Nanobody variants against a helix-turn-helix protein

The target is a helix-turn-helix domain-containing protein from Nocardiopsaceae.

Target sequence: MRATAQLDPSGAAPDKTSLRQRSASQLWSVHETAAYLCVPEKTLYRWRYMETGPPSHRVGRYVRYVPDEVHAWVLQQP

The starting nanobody and first reference, numbered sequentially along its chain: QVQLVESGGGLVQAGGSLRLSCAASGRTSSINEMGWFRRAPGKEREFVATIIWSLGLTFYTDSVKGRFTISRDHAKNTVSLQMNSLRPEDTAVYYCAAARGDMNLKYEDWVDYWGQGTRVTVSA

Here is the predicted structure of the unmutated complex.
């Protein structure tokens, strides 16, 4: 007979802080970065073509942004 | 797989015009960018023009701005390059290029699929 383990409700769902930390620690896509900066996606494409705008990184065949680098770039704008 | 079929190359006098076309077929749903590169005799292949498929956003190398226009046709999965005011230095084999992902095709390293090339010769 297998005994029923005591359920621990405190471990059932991530808290609000954990979700924010996961989002902040994830790399951002072009779409997510555009949404964060409140600019059209085409603006990010233009900036990358002109080699300006927030820092970006090649990850395979995709472009990703590091949230902290985007934040730092924003703070340096006039 | 994706296949790119080019057409429209040929011989033309300086000052003339040509229109290149490139039709994409196969598993095209992941293609986000299409464009053109060219290779002149004795030179490295160079970027000419590109269009971001979903946005219609275009980019051109400086030497062709104002003379070349890239456009897309969603229904036919076709990109076209209208080349006006042609010069002898535009003589090259023109290659259609397509890429998955979200980098600009400005860089040859990002190209996933190439056409066979179509020759454009501009005589003085």
């Amino acid at each position: 007979m297998r005994a029923t383990a005591q359920l621990d409700p405190s471990g059932a769902a991530p808290d609000k802080t954990s979700l924010r930390q996961r989002s902040a620690s994830q790399l951002w896509s072009v779409h997510e970065t555009a949404a964060y900066l409140c600019v059209p996606e085409k603006t990010l494409y233009r900036w990358r073509y002109m080699e300006t705008g927030p820092p970006s990184h090649r990850v395979g065949r995709y472009v990703r942004y590091v949230p902290d680098e985007v934040h730092a770039w924003v703070l340096q704008q006039p | 797989q994706v296949q790119l079929v080019e057409s429209g190359g040929g011989l033309v006098q300086a000052g003339g015009s040509l229109r290149l076309s490139c039709a994409a077929s196969g598993r095209t749903s992941s293609i986000n960018e299409m464009g053109w590169f060219r290779r002149a005799p004795g030179k490295e292949r160079e970027f000419v023009a590109t269009i971001i498929w979903s946005l219609g956003l275009t980019f051109y190398t400086d030497s062709v701005k104002g003379r070349f226009t890239i456009s897309r046709d969603h229904a036919k999965n076709t990109v076209s390059l209208q080349m006006n005011s042609l010069r002898p230095e535009d003589t090259a084999v023109y290659y259609c290029a397509a890429a998955r992902g979200d980098m600009n095709l400005k860089y040859e390293d990002w190209v996933d699929y190439w056409g066979q090339g179509t020759r454009v010769t501009v005589s003085a």

All structures and binding effects described here come from computation, with no measurement behind them.

The binder's R100, in CDR3, lies against target R61, putting two positive charges close together. How should the R100G variant rank against the reference? It is predicted to be about level, so the reference stays. Glycine removes the charge clash but also most of the contact with R61, and the two effects may cancel.

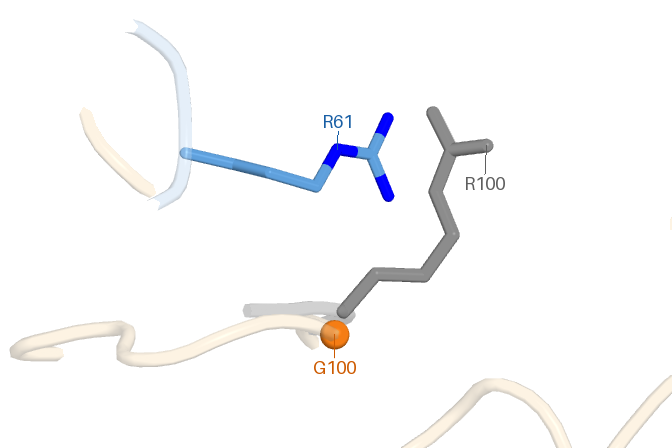
R100G beside target R61, with the old side chain in gray, the new residue in orange and the target in blue. Dashes in these pictures mark polar contacts in a single prediction; the text follows the consensus of the predictions, so the two can differ.

N104, in the binder's CDR3, only grazes target Y45, R48 and Y49. Does N104L make the binder stick better? Yes, predicted binding improves, and this variant becomes the reference. Leucine settles against R48 and Y49 on a target helix. A tyrosine ring and the hydrocarbon stem of an arginine probably suit it better than they suit a polar amide.

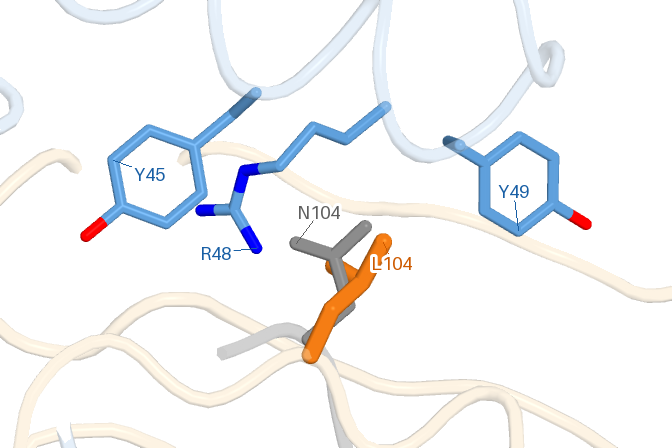
N104L with target Y45, R48 and Y49.

The binder's CDR3 residue D112 rests on target R61 and forms a salt bridge with it. In which direction does D112M shift affinity? Downward; predicted affinity drops. Methionine still touches R61 but cannot pair with its charge, and the backbone hydrogen bond between binder D102 and R61 also disappears. These losses likely outweigh a new salt bridge from binder D109 to target R58.

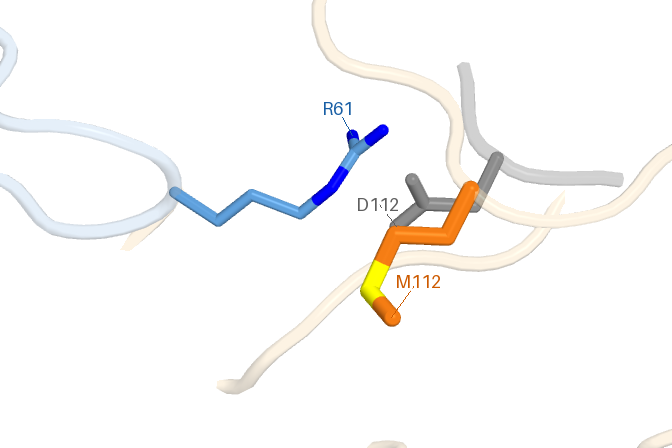
D112M with target R61.

In CDR2, binder L57 lies across K42, Y45 and R46 of the target helix. Where should L57Y rank? Below the reference, by prediction. Tyrosine keeps K42 and Y45 but misses R46, and nearby binder L55 loses its contact with K42. The larger, rigid ring may fit this surface less well than leucine.

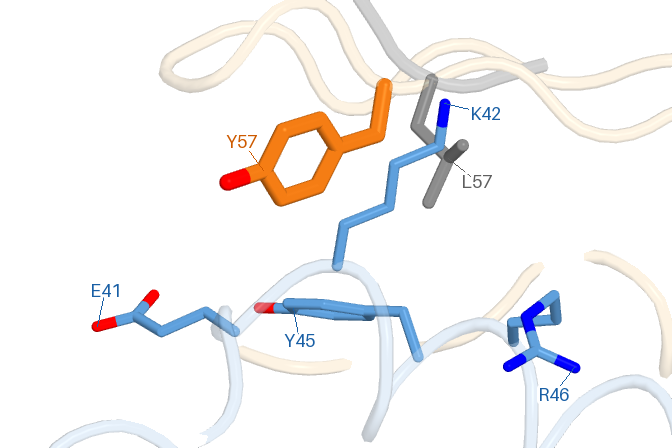
L57Y with target E41, K42, Y45 and R46.

Binder L104 contacts target R48 and Y49, while binder K106 touches Y49, hydrogen-bonds to its backbone and forms a salt bridge with target E51. Do L104I and K106Y together help the binder hold on? No, computed binding is worse. Isoleucine trades R48 for target Y45, and tyrosine retains only the packing on Y49. Binder Y107 also loses its hydrogen bond to E51. The missing polar bonds are a plausible cause, though neither mutation is tested alone.

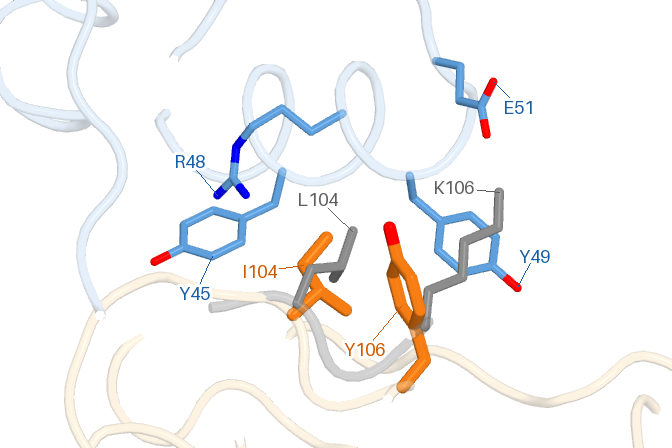
L104I and K106Y with target Y45, R48, Y49 and E51.

The pair L104V and D112I alters the binder's leucine on target R48 and Y49 and its aspartate paired with target R61. Which way does affinity move? It is expected to fall. Valine touches target Y45 and Y49 but not R48, and isoleucine meets R61 without a salt bridge. As with D112M, losing the negative charge may be costly, although the shorter valine could contribute.

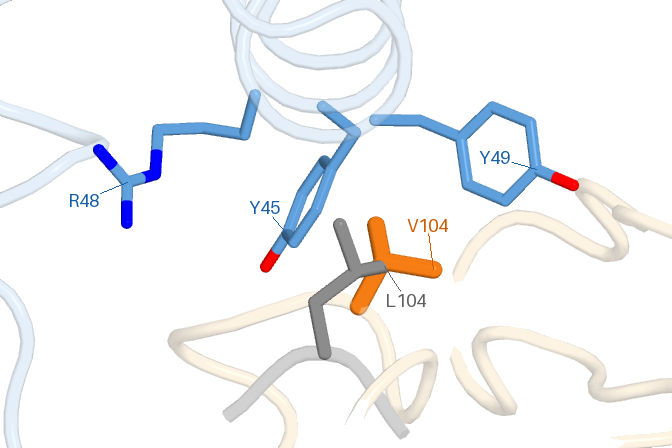
L104V with target Y45, R48 and Y49.

In the reference, the binder's CDR3 residue M103 leans on target R58, R61 and Y62. How should M103G rank? It is predicted to rank above the reference and takes its place, carrying N104L along. Glycine itself makes little contact, but binder W110 now reaches R61, and binder D109 gains a salt bridge and a backbone hydrogen bond to R58. Removing the methionine may give the loop room or flexibility to seat these residues.

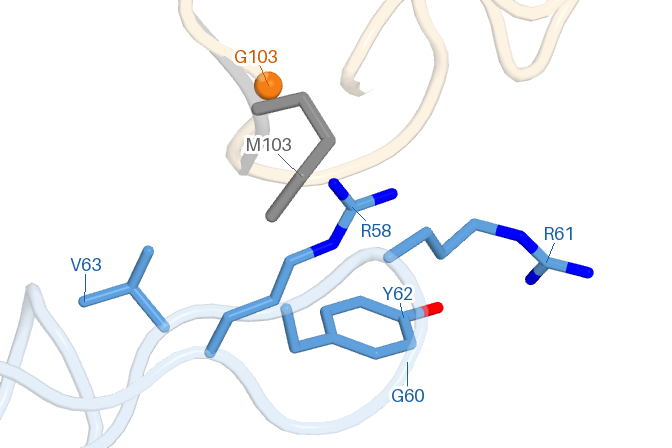
M103G with target R58, G60, R61, Y62 and V63.

Binder L104 still sits against target R48 and Y49. Does L104A improve binding? No, modelled binding weakens. Alanine reaches only Y49, and the binder rearranges around that tyrosine, with framework residues F47 and Y60 letting go as E33, T50 and L105 make contact. A methyl group is probably too small to cover the patch that leucine fills.

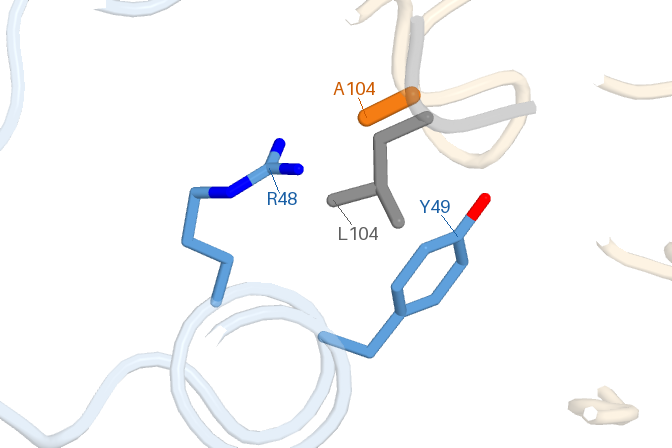
L104A with target R48 and Y49.

The binder's D102, in CDR3, nestles against target V30, Y62 and V63, makes hydrogen bonds involving backbone atoms with R48, R61 and V63, and forms a salt bridge with R64. Where does affinity go when D102T is combined with L104I, which replaces the leucine on target R48 and Y49? Sharply downward, in the prediction. No reliable bound arrangement emerges, so new contacts cannot be described. Threonine lacks aspartate's charge and may undo its network, but the effect cannot be separated from that of L104I.

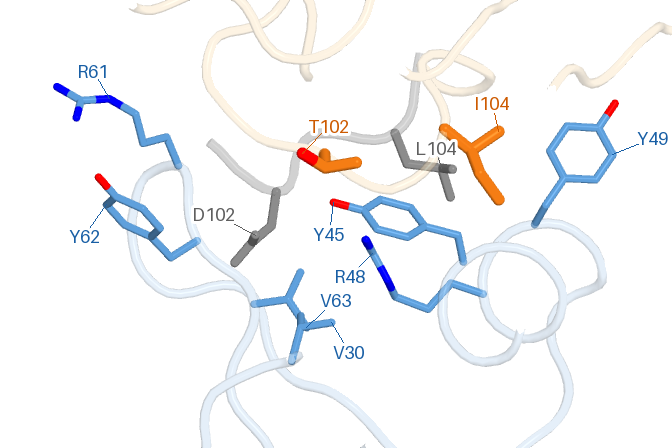
D102T and L104I laid onto the earlier design's pose, with target V30, Y45, R48, Y49, R61, Y62 and V63.

W110, in the binder's CDR3, covers target R58, R61 and V63. Where should W110D stand against the reference? Far below it in predicted binding. Aspartate forms a salt bridge with R58 but gives up R61 and V63, while binder D109 loses its own bonds to R58. An opposite charge apparently cannot replace a broad ring lying against these arginines and the valine.

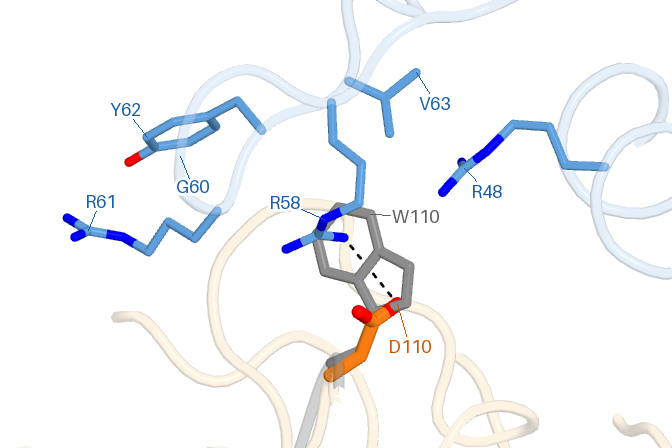
W110D with target R48, R58, G60, R61, Y62 and V63.

Next door, binder D109 holds target R58 through a salt bridge and a backbone hydrogen bond. Does D109G make the binder stick better? No, predicted binding stays roughly where it was, and D109 is kept. Glycine preserves the backbone bond and loses the salt bridge, suggesting that this charge pair adds little.

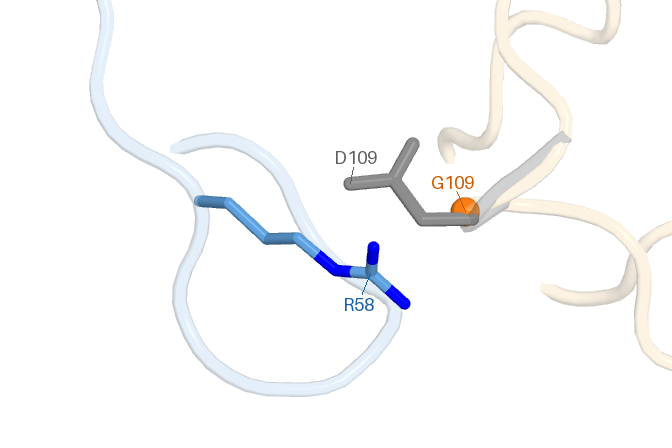
D109G with target R58.

Binder W53, in CDR2, has no lasting contact with the target, and binder R100 still lies against the like-charged target R61. In which direction do W53L and R100G together shift affinity? Upward; predicted affinity rises, and both join N104L and M103G in the reference. L53 makes no stable contact either, G100 removes the charge clash, and binder L55 gains contact with target E41. Since R100G alone was about neutral in the starting design, the gain may come from W53L or from the changed surroundings of position 100. The contacts do not settle which.

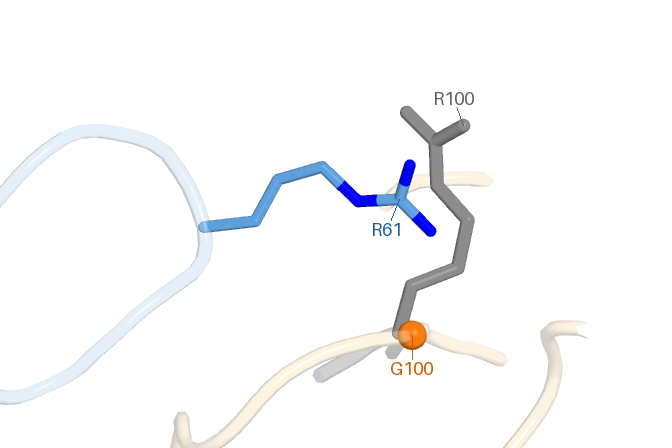
R100G with target R61.

The binder's CDR2 residue F59 spans target Y45, R46 and Y49. How should F59W rank? The prediction puts it below the reference. Tryptophan keeps Y49 and reaches target M50 but leaves Y45 and R46, and binder F47 and Y60 lose their hold on Y49. Despite some new contacts elsewhere, the bigger ring seems to sit less well along the helix.

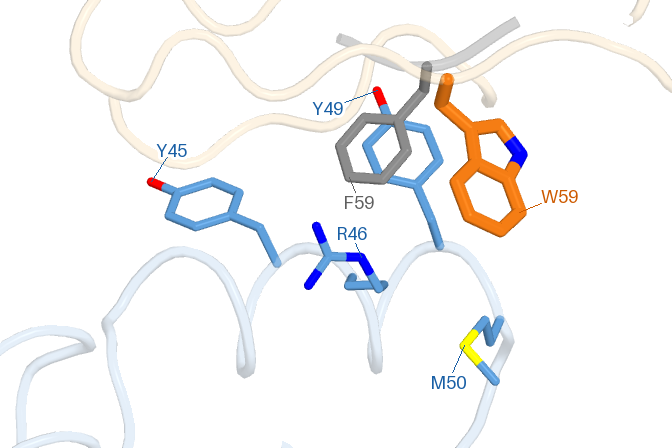
F59W with target Y45, R46, Y49 and M50.

In CDR3, binder G101 just brushes target R61 and Y62, and binder Y107 hydrogen-bonds to target E51. Do G101W and Y107F strengthen binding? No, it is predicted to be much worse, and the variant cannot be placed on the target with confidence. Phenylalanine lacks the hydroxyl that can bond to E51, and tryptophan may crowd or distort the loop. Either or both could be responsible.

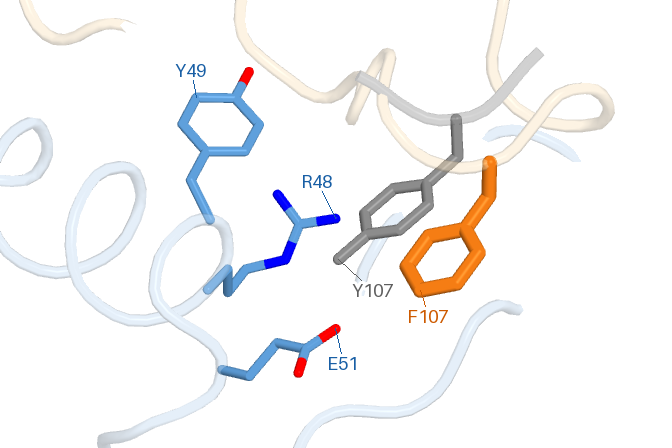
Y107F with target R48, Y49 and E51.

Binder L55 touches target E41, K42 and Y45, while binder W110 lies on target R58, R61 and V63. Which way do L55W and W110R move affinity? It is expected to drop steeply. W55 keeps the same partners, though binder L57 and F59 slip off Y45. R110 retains only R58 and brings a positive charge close to target R48 and R58. Repulsion and lost packing at 110 are likely causes, but L55W may add to the cost.

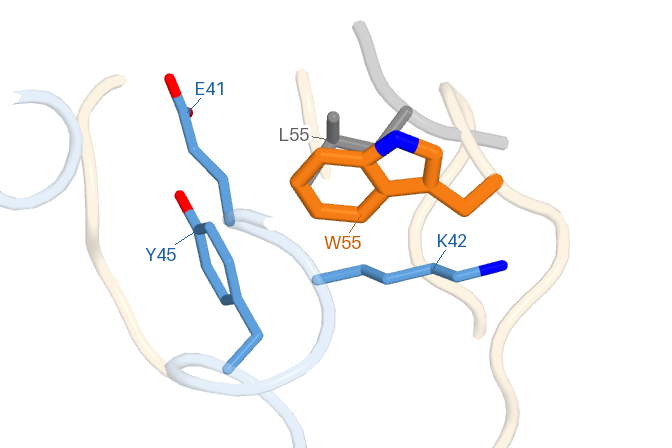
L55W with target E41, K42 and Y45.

The binder's I52, in CDR2, rests on target Y45. How should I52V rank when paired with W110N, which replaces the ring on target R58, R61 and V63? Far below the reference in computed binding. Valine still touches Y45, whereas asparagine offers only a hydrogen bond to R58. Given the result for W110D, the missing tryptophan is the likelier cause, although I52V is not tested separately.

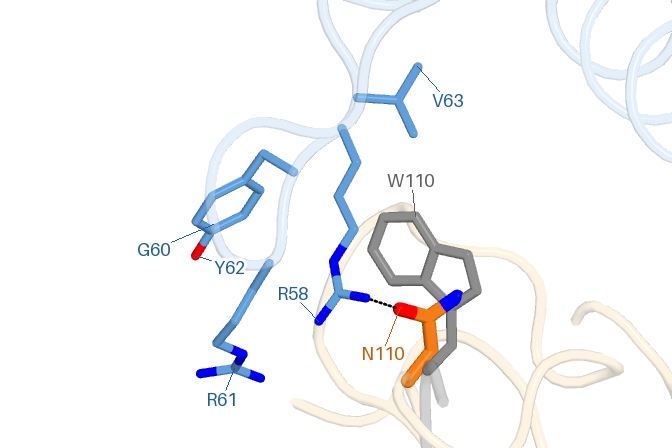
W110N with target R58, G60, R61, Y62 and V63.

G101F and Y107M replace the binder's glycine near target R61 and Y62 and its tyrosine bonded to target E51. Does this pair make the binder stick better? No, predicted binding is far worse. Phenylalanine gains contact with Y62, but methionine finds no steady partner, and binder D102 moves off target V30. Both variants that change 101 and 107 fare badly, which suggests a need for the glycine, the tyrosine hydroxyl or both.

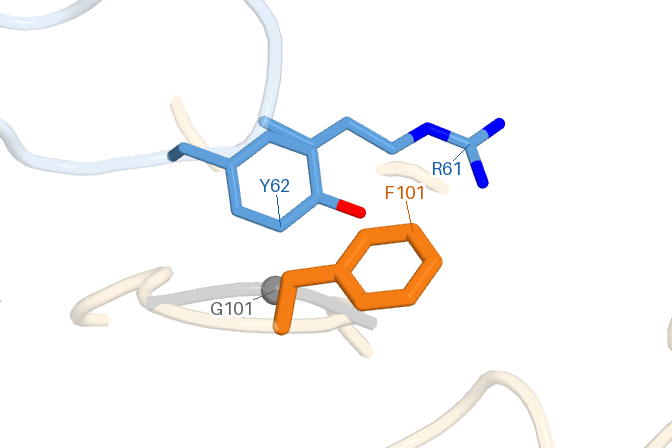
G101F with target R61 and Y62.

The best design overall carries W53L, R100G, M103G and N104L. It ranks far above the start in predicted binding, and its interface is modelled with confidence.

Its sequence: QVQLVESGGGLVQAGGSLRLSCAASGRTSSINEMGWFRRAPGKEREFVATIILSLGLTFYTDSVKGRFTISRDHAKNTVSLQMNSLRPEDTAVYYCAAAGGDGLLKYEDWVDYWGQGTRVTVSA

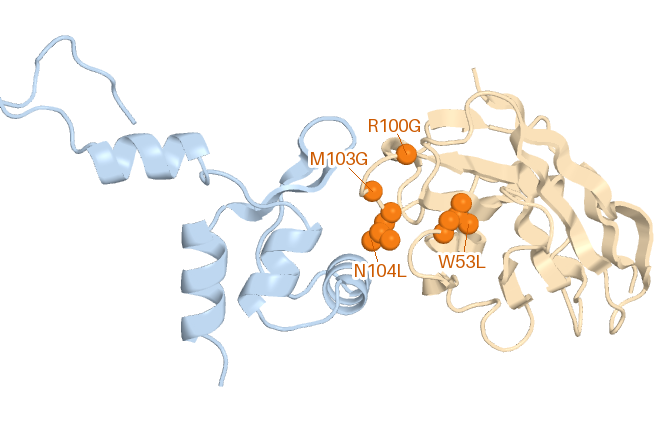
The whole final complex, with the target in pale blue, the binder in pale orange and the side chains that differ from the start as orange spheres.

On the target helix bearing Y45 and Y49, the predictions favor a fitted hydrophobic surface made of binder F47, I52, L55, L57, F59 and L104. Leucine does better at 104 than asparagine or alanine, while the larger tyrosine at 57 and tryptophan at 59 do worse than the residues they replace. Beside this patch, the favored designs keep binder K106 and Y107 as polar partners for target E51, though the evidence for each comes from paired mutations.

Along the arginine-rich target stretch from R58 to R64, the predictions favor a broad aromatic ring at binder 110, an aspartate at 112 to pair with R61, and probably an aspartate at 102 to pair with R64. The charge at binder 109 appears dispensable. Glycine is preferred to methionine at 103, and the best design also has glycine at 100 and 101, with leucine at 53 making no steady target contact. The changes to avoid are replacing W110 with a polar or charged residue, removing the charge at 102 or 112, and combining bulk at 101 with loss of the hydroxyl at 107.